# A nanobody against a death-on-curing toxin

Let us begin with a tryptophan near the end of the target chain, on the edge of a largely helical site rich in acidic and aromatic residues. The target is a death-on-curing family toxin from a type II toxin-antitoxin system of Bacteroidota, possibly just one domain of it. Our binder is a nanobody. All structures and binding effects here come from prediction, and none is measured.

Target sequence: MFSLEDVILYHDKAIELYGGSRGIRDYGLLDAALHRPWQTFGGEDLYPGCFEKAAAIAESVILNHPFIDGNKRTAFLLCEALLENSNYTINEETDVIYDFLIGYLWEN

Starting nanobody: QVQLVESGGGLVQPGRSLRLSCAASGYTDGLGRMAWYRQAPGKQRELVASIYMLGSTYYADSVKGRFTISRDNGKNTVYLQMNSLKPEDTAVYYCNVNGNAYWGQGTQVTVSS

The predicted pose of the binder on its target:
């Protein structure tokens, strides 16, 4: 699972690797994105697994646009990290899952 | 969308090496996973190797230990170093980004025996 510190770390890496301005544009929107995975409906988690929770954070970073730059790239790095945390070995199945998530986030 | 241009193919003898390059241009702010695929005549396109933004890689069993995928951070370029080439490696090689449906024309690699 990703902490505020983790998400900021991946934002910093996105800027370091691919350029842009470092920084949080709206802390309230970042905080909201980090709390979304623990939301419930009818007493049930909306995002019951660790994988779903991390994907929800990545999606919320794109939608809420909490950073000055690199929101999409930050979300993509979070997806990469999520898959590595869920599977120690990158393989062809990992590629398919990654491409599906990125396609969803890119199109929505 | 993104445009992909592969280069570096050619005709070589078994045991020799080639280095492929792929330049991505156009809308490039969403390049996550970059990959090399190949297609031999009469066969389906198959994954050869993948590389992620943080450098994690995957290789098909048939090329593991012989091929090396790499990417240039800050550039939209992916490379495939192909060593110890075999006739079975003969194919058109394509790069791809994020499993996108858009493909370039590829670069022909022919290993003659």

Numbering runs sequentially along each chain, with no antibody scheme. That tryptophan is the target's W106, and it meets the binder's Y27 in CDR1. The binder's R33 pairs with target D95 and D99, while CDR2 stretches across target E80, E84 and I90. Every mutation is in the nanobody, and we compare each variant with the parent sequence, the best design up to that point.

## Y52->W

With Y52->W in CDR2, predicted affinity rises. The tyrosine lies against target E80, I90, D95 and Y98. Tryptophan keeps a hydrogen bond to D95, gives up the one to its backbone, and also reaches L83, E84 and T94. The broader ring probably fills this partly hydrophobic patch better. This variant becomes the parent sequence.

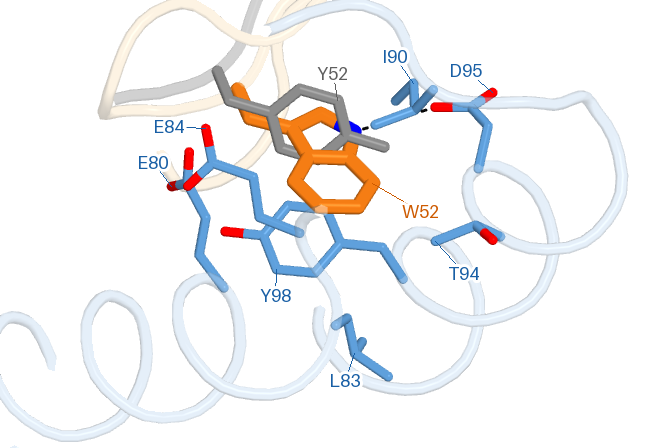
Y52->W among target E80, L83, E84, I90, T94, D95 and Y98, with the old side chain gray, the new one orange and target residues blue. Here and below, any dashes link polar atoms that lie close in one sampled model; the description keeps to bonds found in a majority of the models.

## S50->G

Predicted affinity falls sharply for S50->G. This CDR2 serine hydrogen-bonds to target D95, whereas glycine makes no lasting contact. The binder's W52 loses its bond to D95 as well, suggesting that the small hydroxyl helps organize a shared polar network. We keep serine.

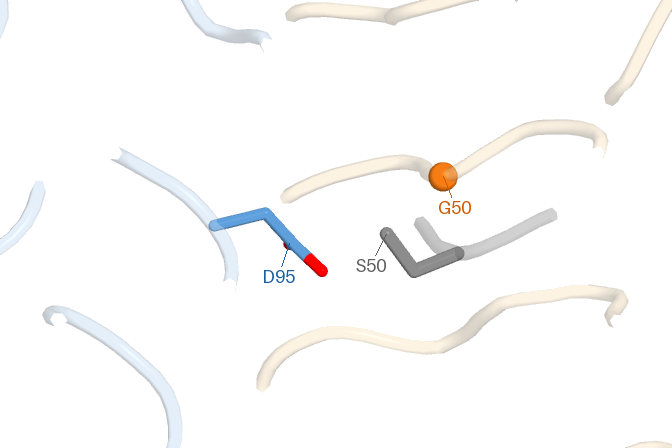
S50->G beside target D95.

## S56->V

S56->V, also in CDR2, brings a steep fall in predicted affinity. Serine hydrogen-bonds to target E84 and touches Y88. Valine cannot donate that bond, a plausible cause, but the variant has no reliable docked structure to inspect. Serine stays.

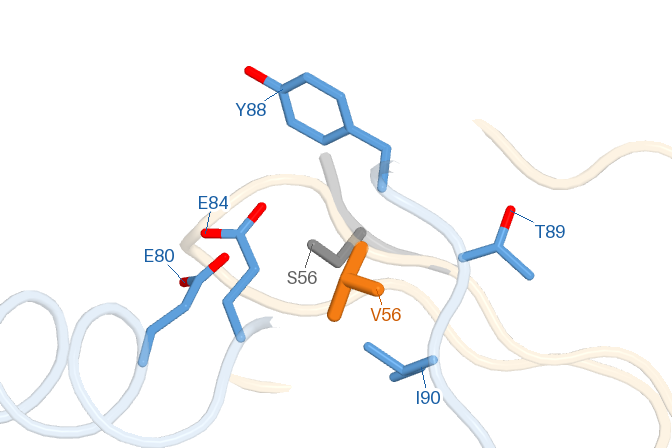
S56->V laid onto the earlier design's pose, near target E80, E84, Y88, T89 and I90.

## W52->N

When we take W52->N, predicted affinity falls a long way, and the placement of the nanobody becomes uncertain. Asparagine can form hydrogen bonds, but is probably too small to replace a ring spanning target L83, I90 and Y98. Tryptophan remains.

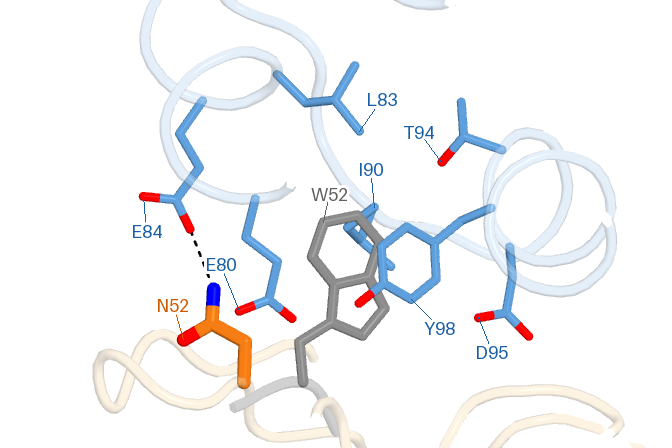
W52->N with target E80, L83, E84, I90, T94, D95 and Y98.

## L54->K

For L54->K in CDR2, the fall in predicted affinity is large. Leucine rests against target K13, L77 and E80. No trustworthy pose emerges for lysine, so we can only infer that a charge is unwelcome beside L77 and the positive K13, even with E80 nearby. We retain leucine.

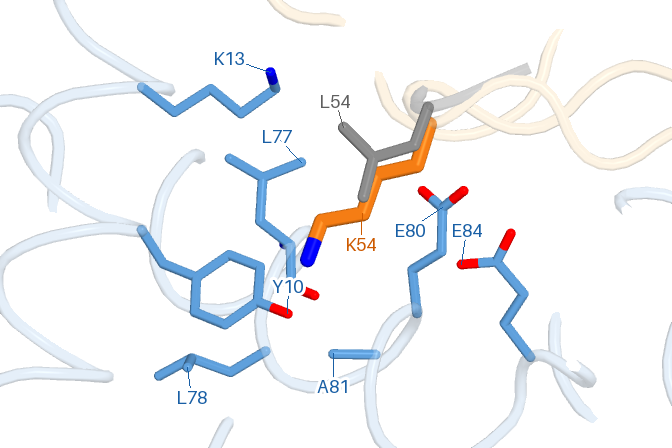
L54->K superimposed on the earlier pose, with target Y10, K13, L77, L78, E80, A81 and E84.

## W52->N, T57->Y and Y102->R

Combine W52->N, T57->Y and Y102->R, and predicted affinity falls heavily. In the parent sequence, T57 of CDR2 pairs its backbone with target Y88 and I90, and Y102 of CDR3 touches and hydrogen-bonds to W106. The variant cannot be placed with confidence and is dropped. Since W52->N is so costly alone, we learn little about its companions.

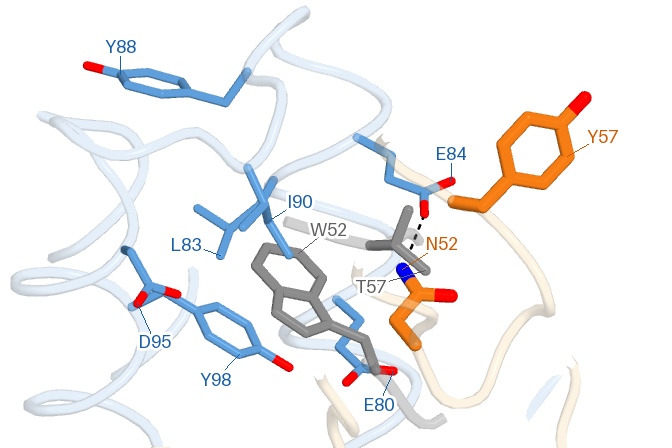
W52->N and T57->Y near target E80, L83, E84, Y88, I90, D95 and Y98.

## G99->L

G99->L in CDR3 makes predicted affinity fall. The backbone hydrogen bond to target D99 survives, and leucine adds packing there, but the binder's N98 loses touch with target I102. A side chain here may nudge the loop out of position. Glycine stays.

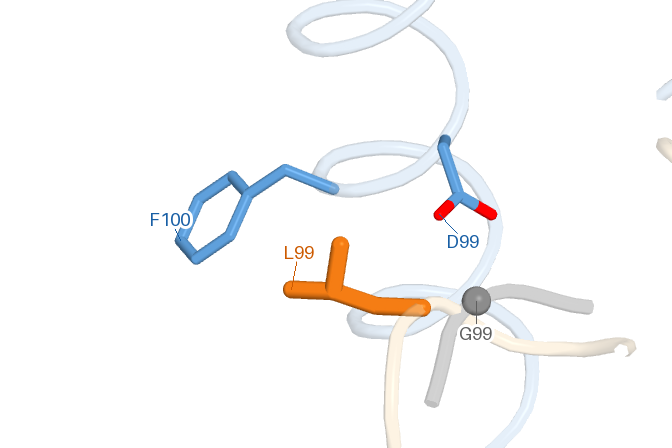
G99->L beside target D99 and F100.

## W52->Y, S56->R and N98->W

Together, W52->Y, S56->R and N98->W give a fall in predicted affinity. Arginine forms a salt bridge with target E84, and tryptophan in CDR3 touches I102 and W106, just as asparagine does. Tyrosine, however, gives up target L83 and T94, and the binder's S50 loses its bond to D95. Undoing the earlier gain at 52 may contribute, though the effects cannot be separated. The parent sequence stands.

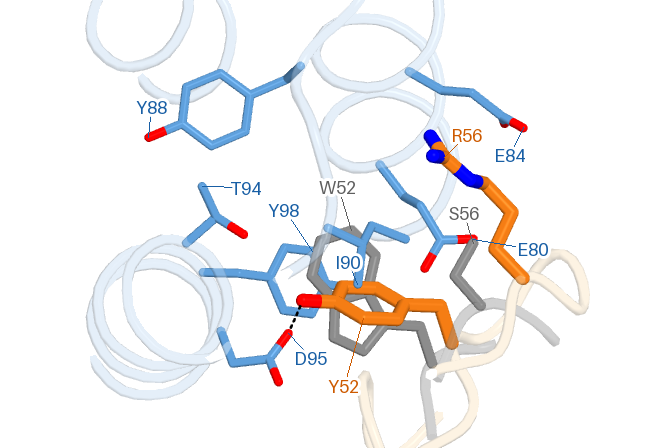
W52->Y and S56->R with target E80, E84, Y88, I90, T94, D95 and Y98.

## G32->P

Predicted affinity rises with G32->P in CDR1. Glycine offers a backbone hydrogen bond to target Y98. Proline trades it for packing against F76, I102 and W106, and the binder's L31 now reaches W106 too. A compact nonpolar ring seems to suit this hydrophobic cluster, and may also stiffen the loop. We carry it forward.

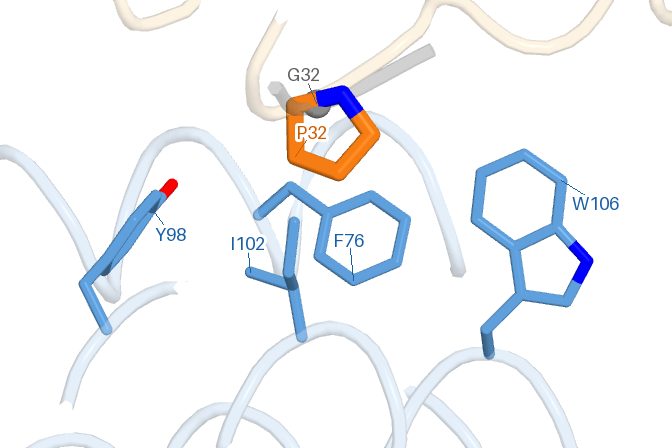
G32->P among target F76, Y98, I102 and W106.

## S56->T, N98->L and A101->K

With S56->T, N98->L and A101->K, predicted affinity rises. Threonine preserves hydrogen bonding to target E80, loses the bond to E84, and packs along E80, E84, Y88, T89 and I90. Next door, the binder's T57 regains its backbone pairing with Y88 and I90. In CDR3, leucine takes over the contact with target W106, while lysine forms a salt bridge with E107, where alanine has no steady partner. Any of these could help, and all three enter the parent sequence.

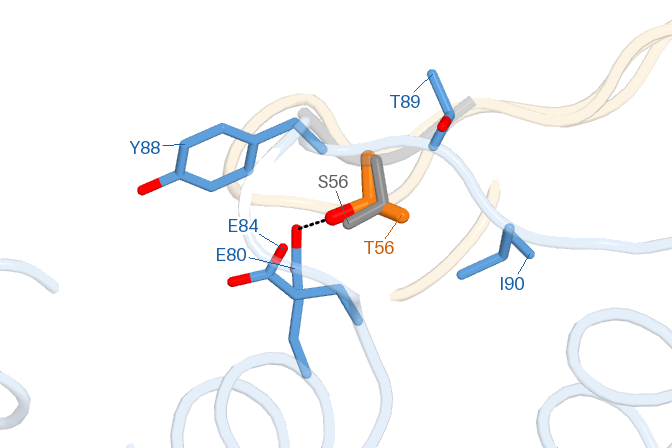
S56->T alongside target E80, E84, Y88, T89 and I90.

## Y27->N, V97->L and N100->S

The combination of Y27->N, V97->L and N100->S leaves predicted affinity essentially unchanged. Asparagine at 27 only grazes target W106, but the binder's L97 in CDR3 and V2 now pack against it, and its D29 gains a salt bridge with target K72. Position 100, also in CDR3, has no regular contact either way. Gains may be offsetting losses, and we keep the parent sequence.

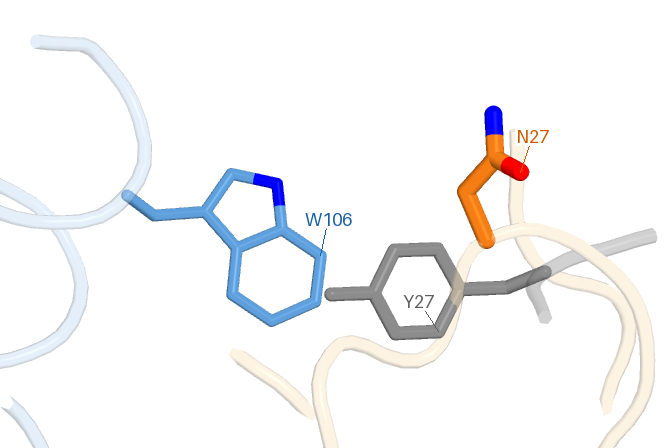
Y27->N beside target W106, in the combined variant.

## Y27->N

Y27->N alone makes predicted affinity fall. The tyrosine ring leans on target W106, while the shorter asparagine hardly reaches it, and this time no other residue newly covers it. Lost aromatic packing is the likely cost, so tyrosine stays.

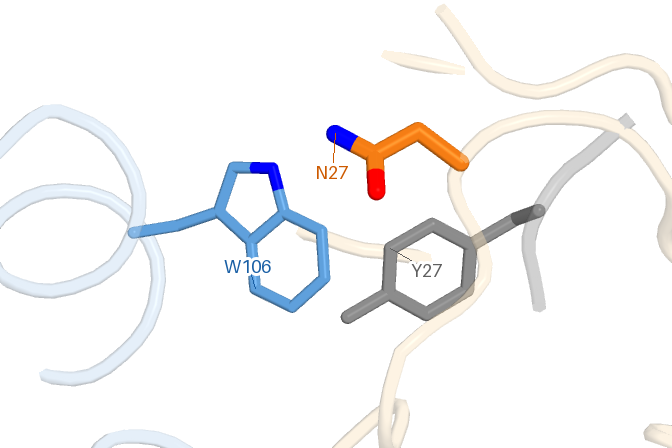
The single mutation Y27->N next to target W106.

## V97->L, G99->K and N100->S

Predicted affinity falls steeply for V97->L, G99->K and N100->S together. Lysine keeps the backbone bond to target D99 but makes no salt bridge with it, and neither 97 nor 100 holds a target contact. The binder's R33 loses target I102, and its T56 loses a backbone bond to E80. We cannot single out a cause, and the variant is set aside.

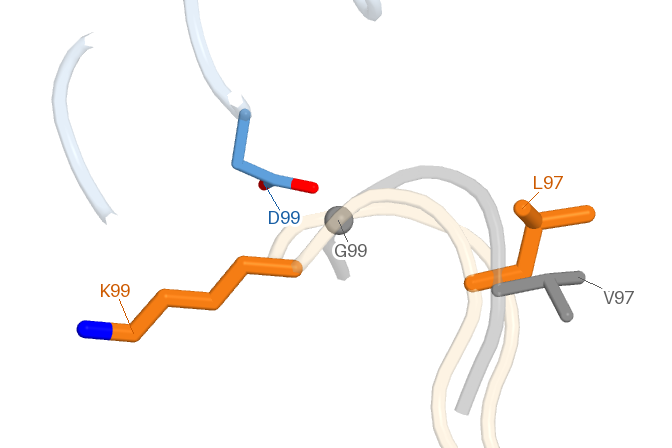
G99->K and V97->L with target D99.

## V97->L

On its own, V97->L produces a fall in predicted affinity. Valine has no persistent target contact, and leucine merely brushes W106. Meanwhile, the binder's Y27 loses W106, and its D29 switches from target R73 to K72. The longer side chain may be disturbing CDR1. We keep valine.

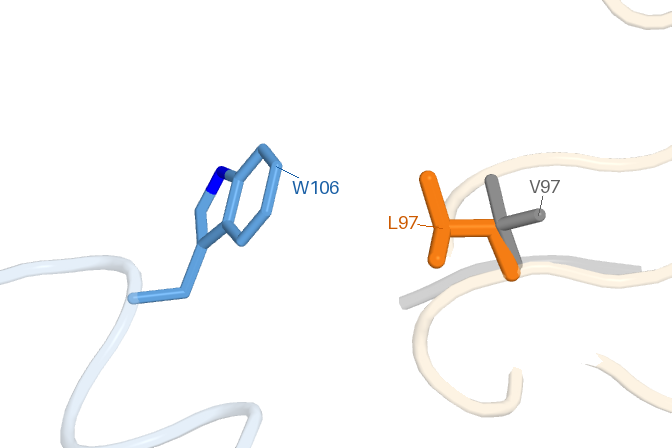
V97->L near target W106.

## Y58->R

With Y58->R in CDR2, predicted affinity falls by a wide margin. Tyrosine covers target I90, N91, E92 and D95. Arginine still touches the first three and forms a salt bridge with D95, but the binder's P32 loses target F76, and its R33 loses packing on D99 and I102. The flat ring apparently seats the nanobody better than the added charge does, and it stays.

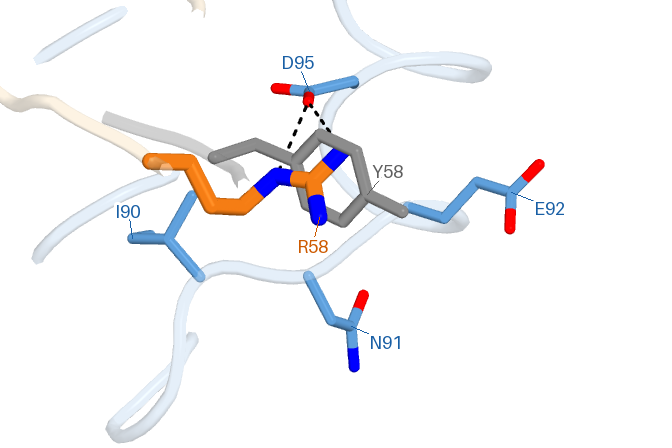
Y58->R against target I90, N91, E92 and D95.

## T56->R

For T56->R, predicted affinity falls. Arginine hydrogen-bonds to the backbone of target Y88, but threonine's bonds to E80 disappear, as does the backbone pairing of the binder's T57 with Y88 and I90. Taken with the valine result, this suggests that the position favors both small size and a hydroxyl. Threonine remains.

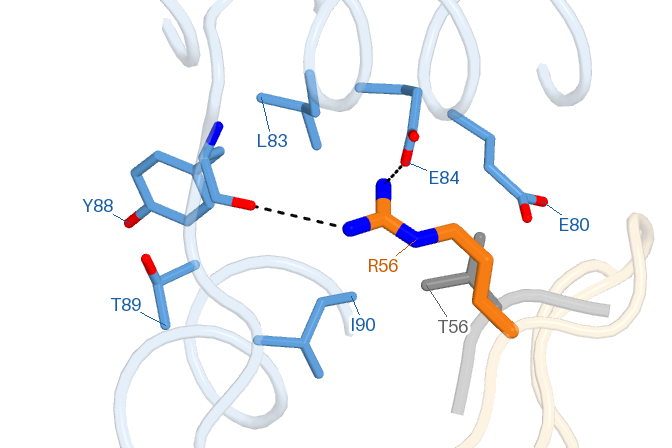
T56->R with target E80, L83, E84, Y88, T89 and I90.

## N100->S

N100->S by itself causes a large fall in predicted affinity. Neither residue steadily touches the target, so direct contacts do not explain it. Asparagine may support the shape of CDR3, and we keep it. Notice that Y27->N, V97->L and N100->S each lower predicted affinity alone, yet are about neutral together: their computed effects do not simply add.

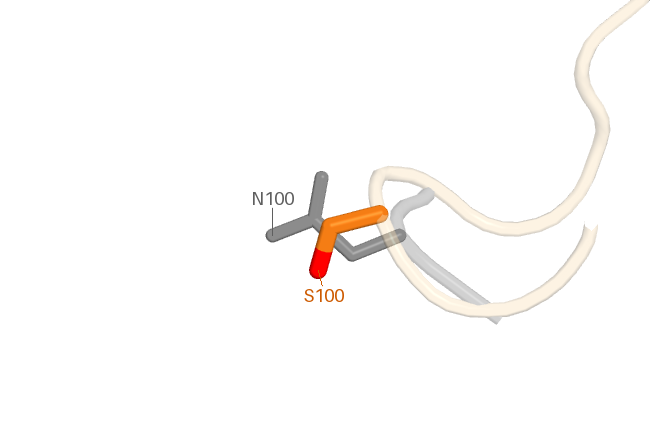
N100->S, with no target residue close enough to be drawn.

## S50->G in the current parent sequence

Here S50->G makes predicted affinity fall sharply once more. The hydrogen bond to target D95 vanishes, and the binder's L54 and T56 each lose a contact with E80. The intervening mutations do not seem to make this hydroxyl dispensable, so serine stays.

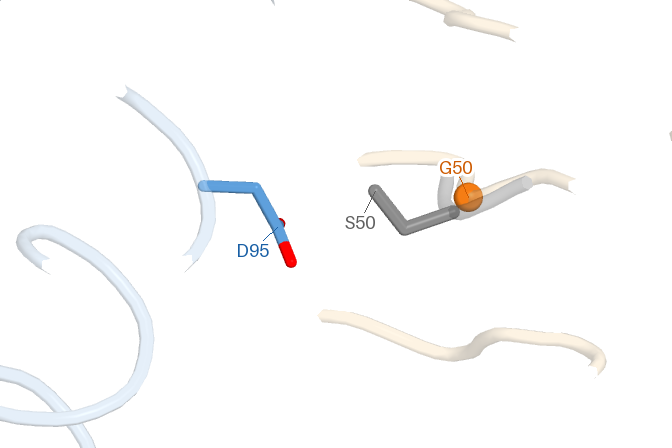
S50->G in the updated parent sequence, beside target D95.

## What this target wants from a binder

The best design carries G32->P, Y52->W, S56->T, N98->L and A101->K. Its predicted affinity is far above that of the starting nanobody, and its interface is modelled with confidence.

Final nanobody: QVQLVESGGGLVQPGRSLRLSCAASGYTDGLPRMAWYRQAPGKQRELVASIWMLGTTYYADSVKGRFTISRDNGKNTVYLQMNSLKPEDTAVYYCNVLGNKYWGQGTQVTVSS

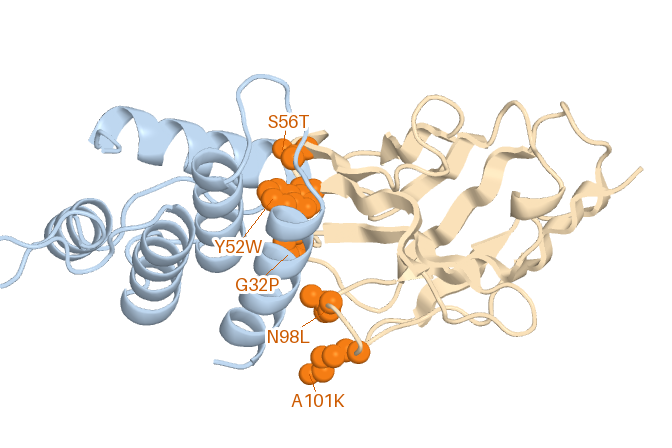
The whole final complex, with the target pale blue, the binder pale orange and side chains that differ from the start as orange spheres.

The predictions favor an interface centered on CDR2. The binder needs a small hydroxyl at 50 for target D95, a broad aromatic at 52 over L83, I90 and Y98, and a nonpolar residue at 54 against L77. Position 56 suits a small hydroxyl near target E80 and E84, beside the backbone pairing of 57, and position 58 prefers tyrosine to arginine.

Around target W106, they favor the binder's aromatic Y27 and compact P32, while its R33 pairs with target D95 and D99. In CDR3, they support keeping V97, G99 and N100. The binder's L98 and K101 fit their partners, W106 and E107, though their benefit is seen only together with T56.

The predictions argue against shrinking the aromatic side chains, removing the hydroxyls, or assuming that a residue without target contacts is free to change. They also discourage adding positive charge just because acids are nearby: at 54, 56 and 58, doing so lowers predicted affinity, even when a new salt bridge forms.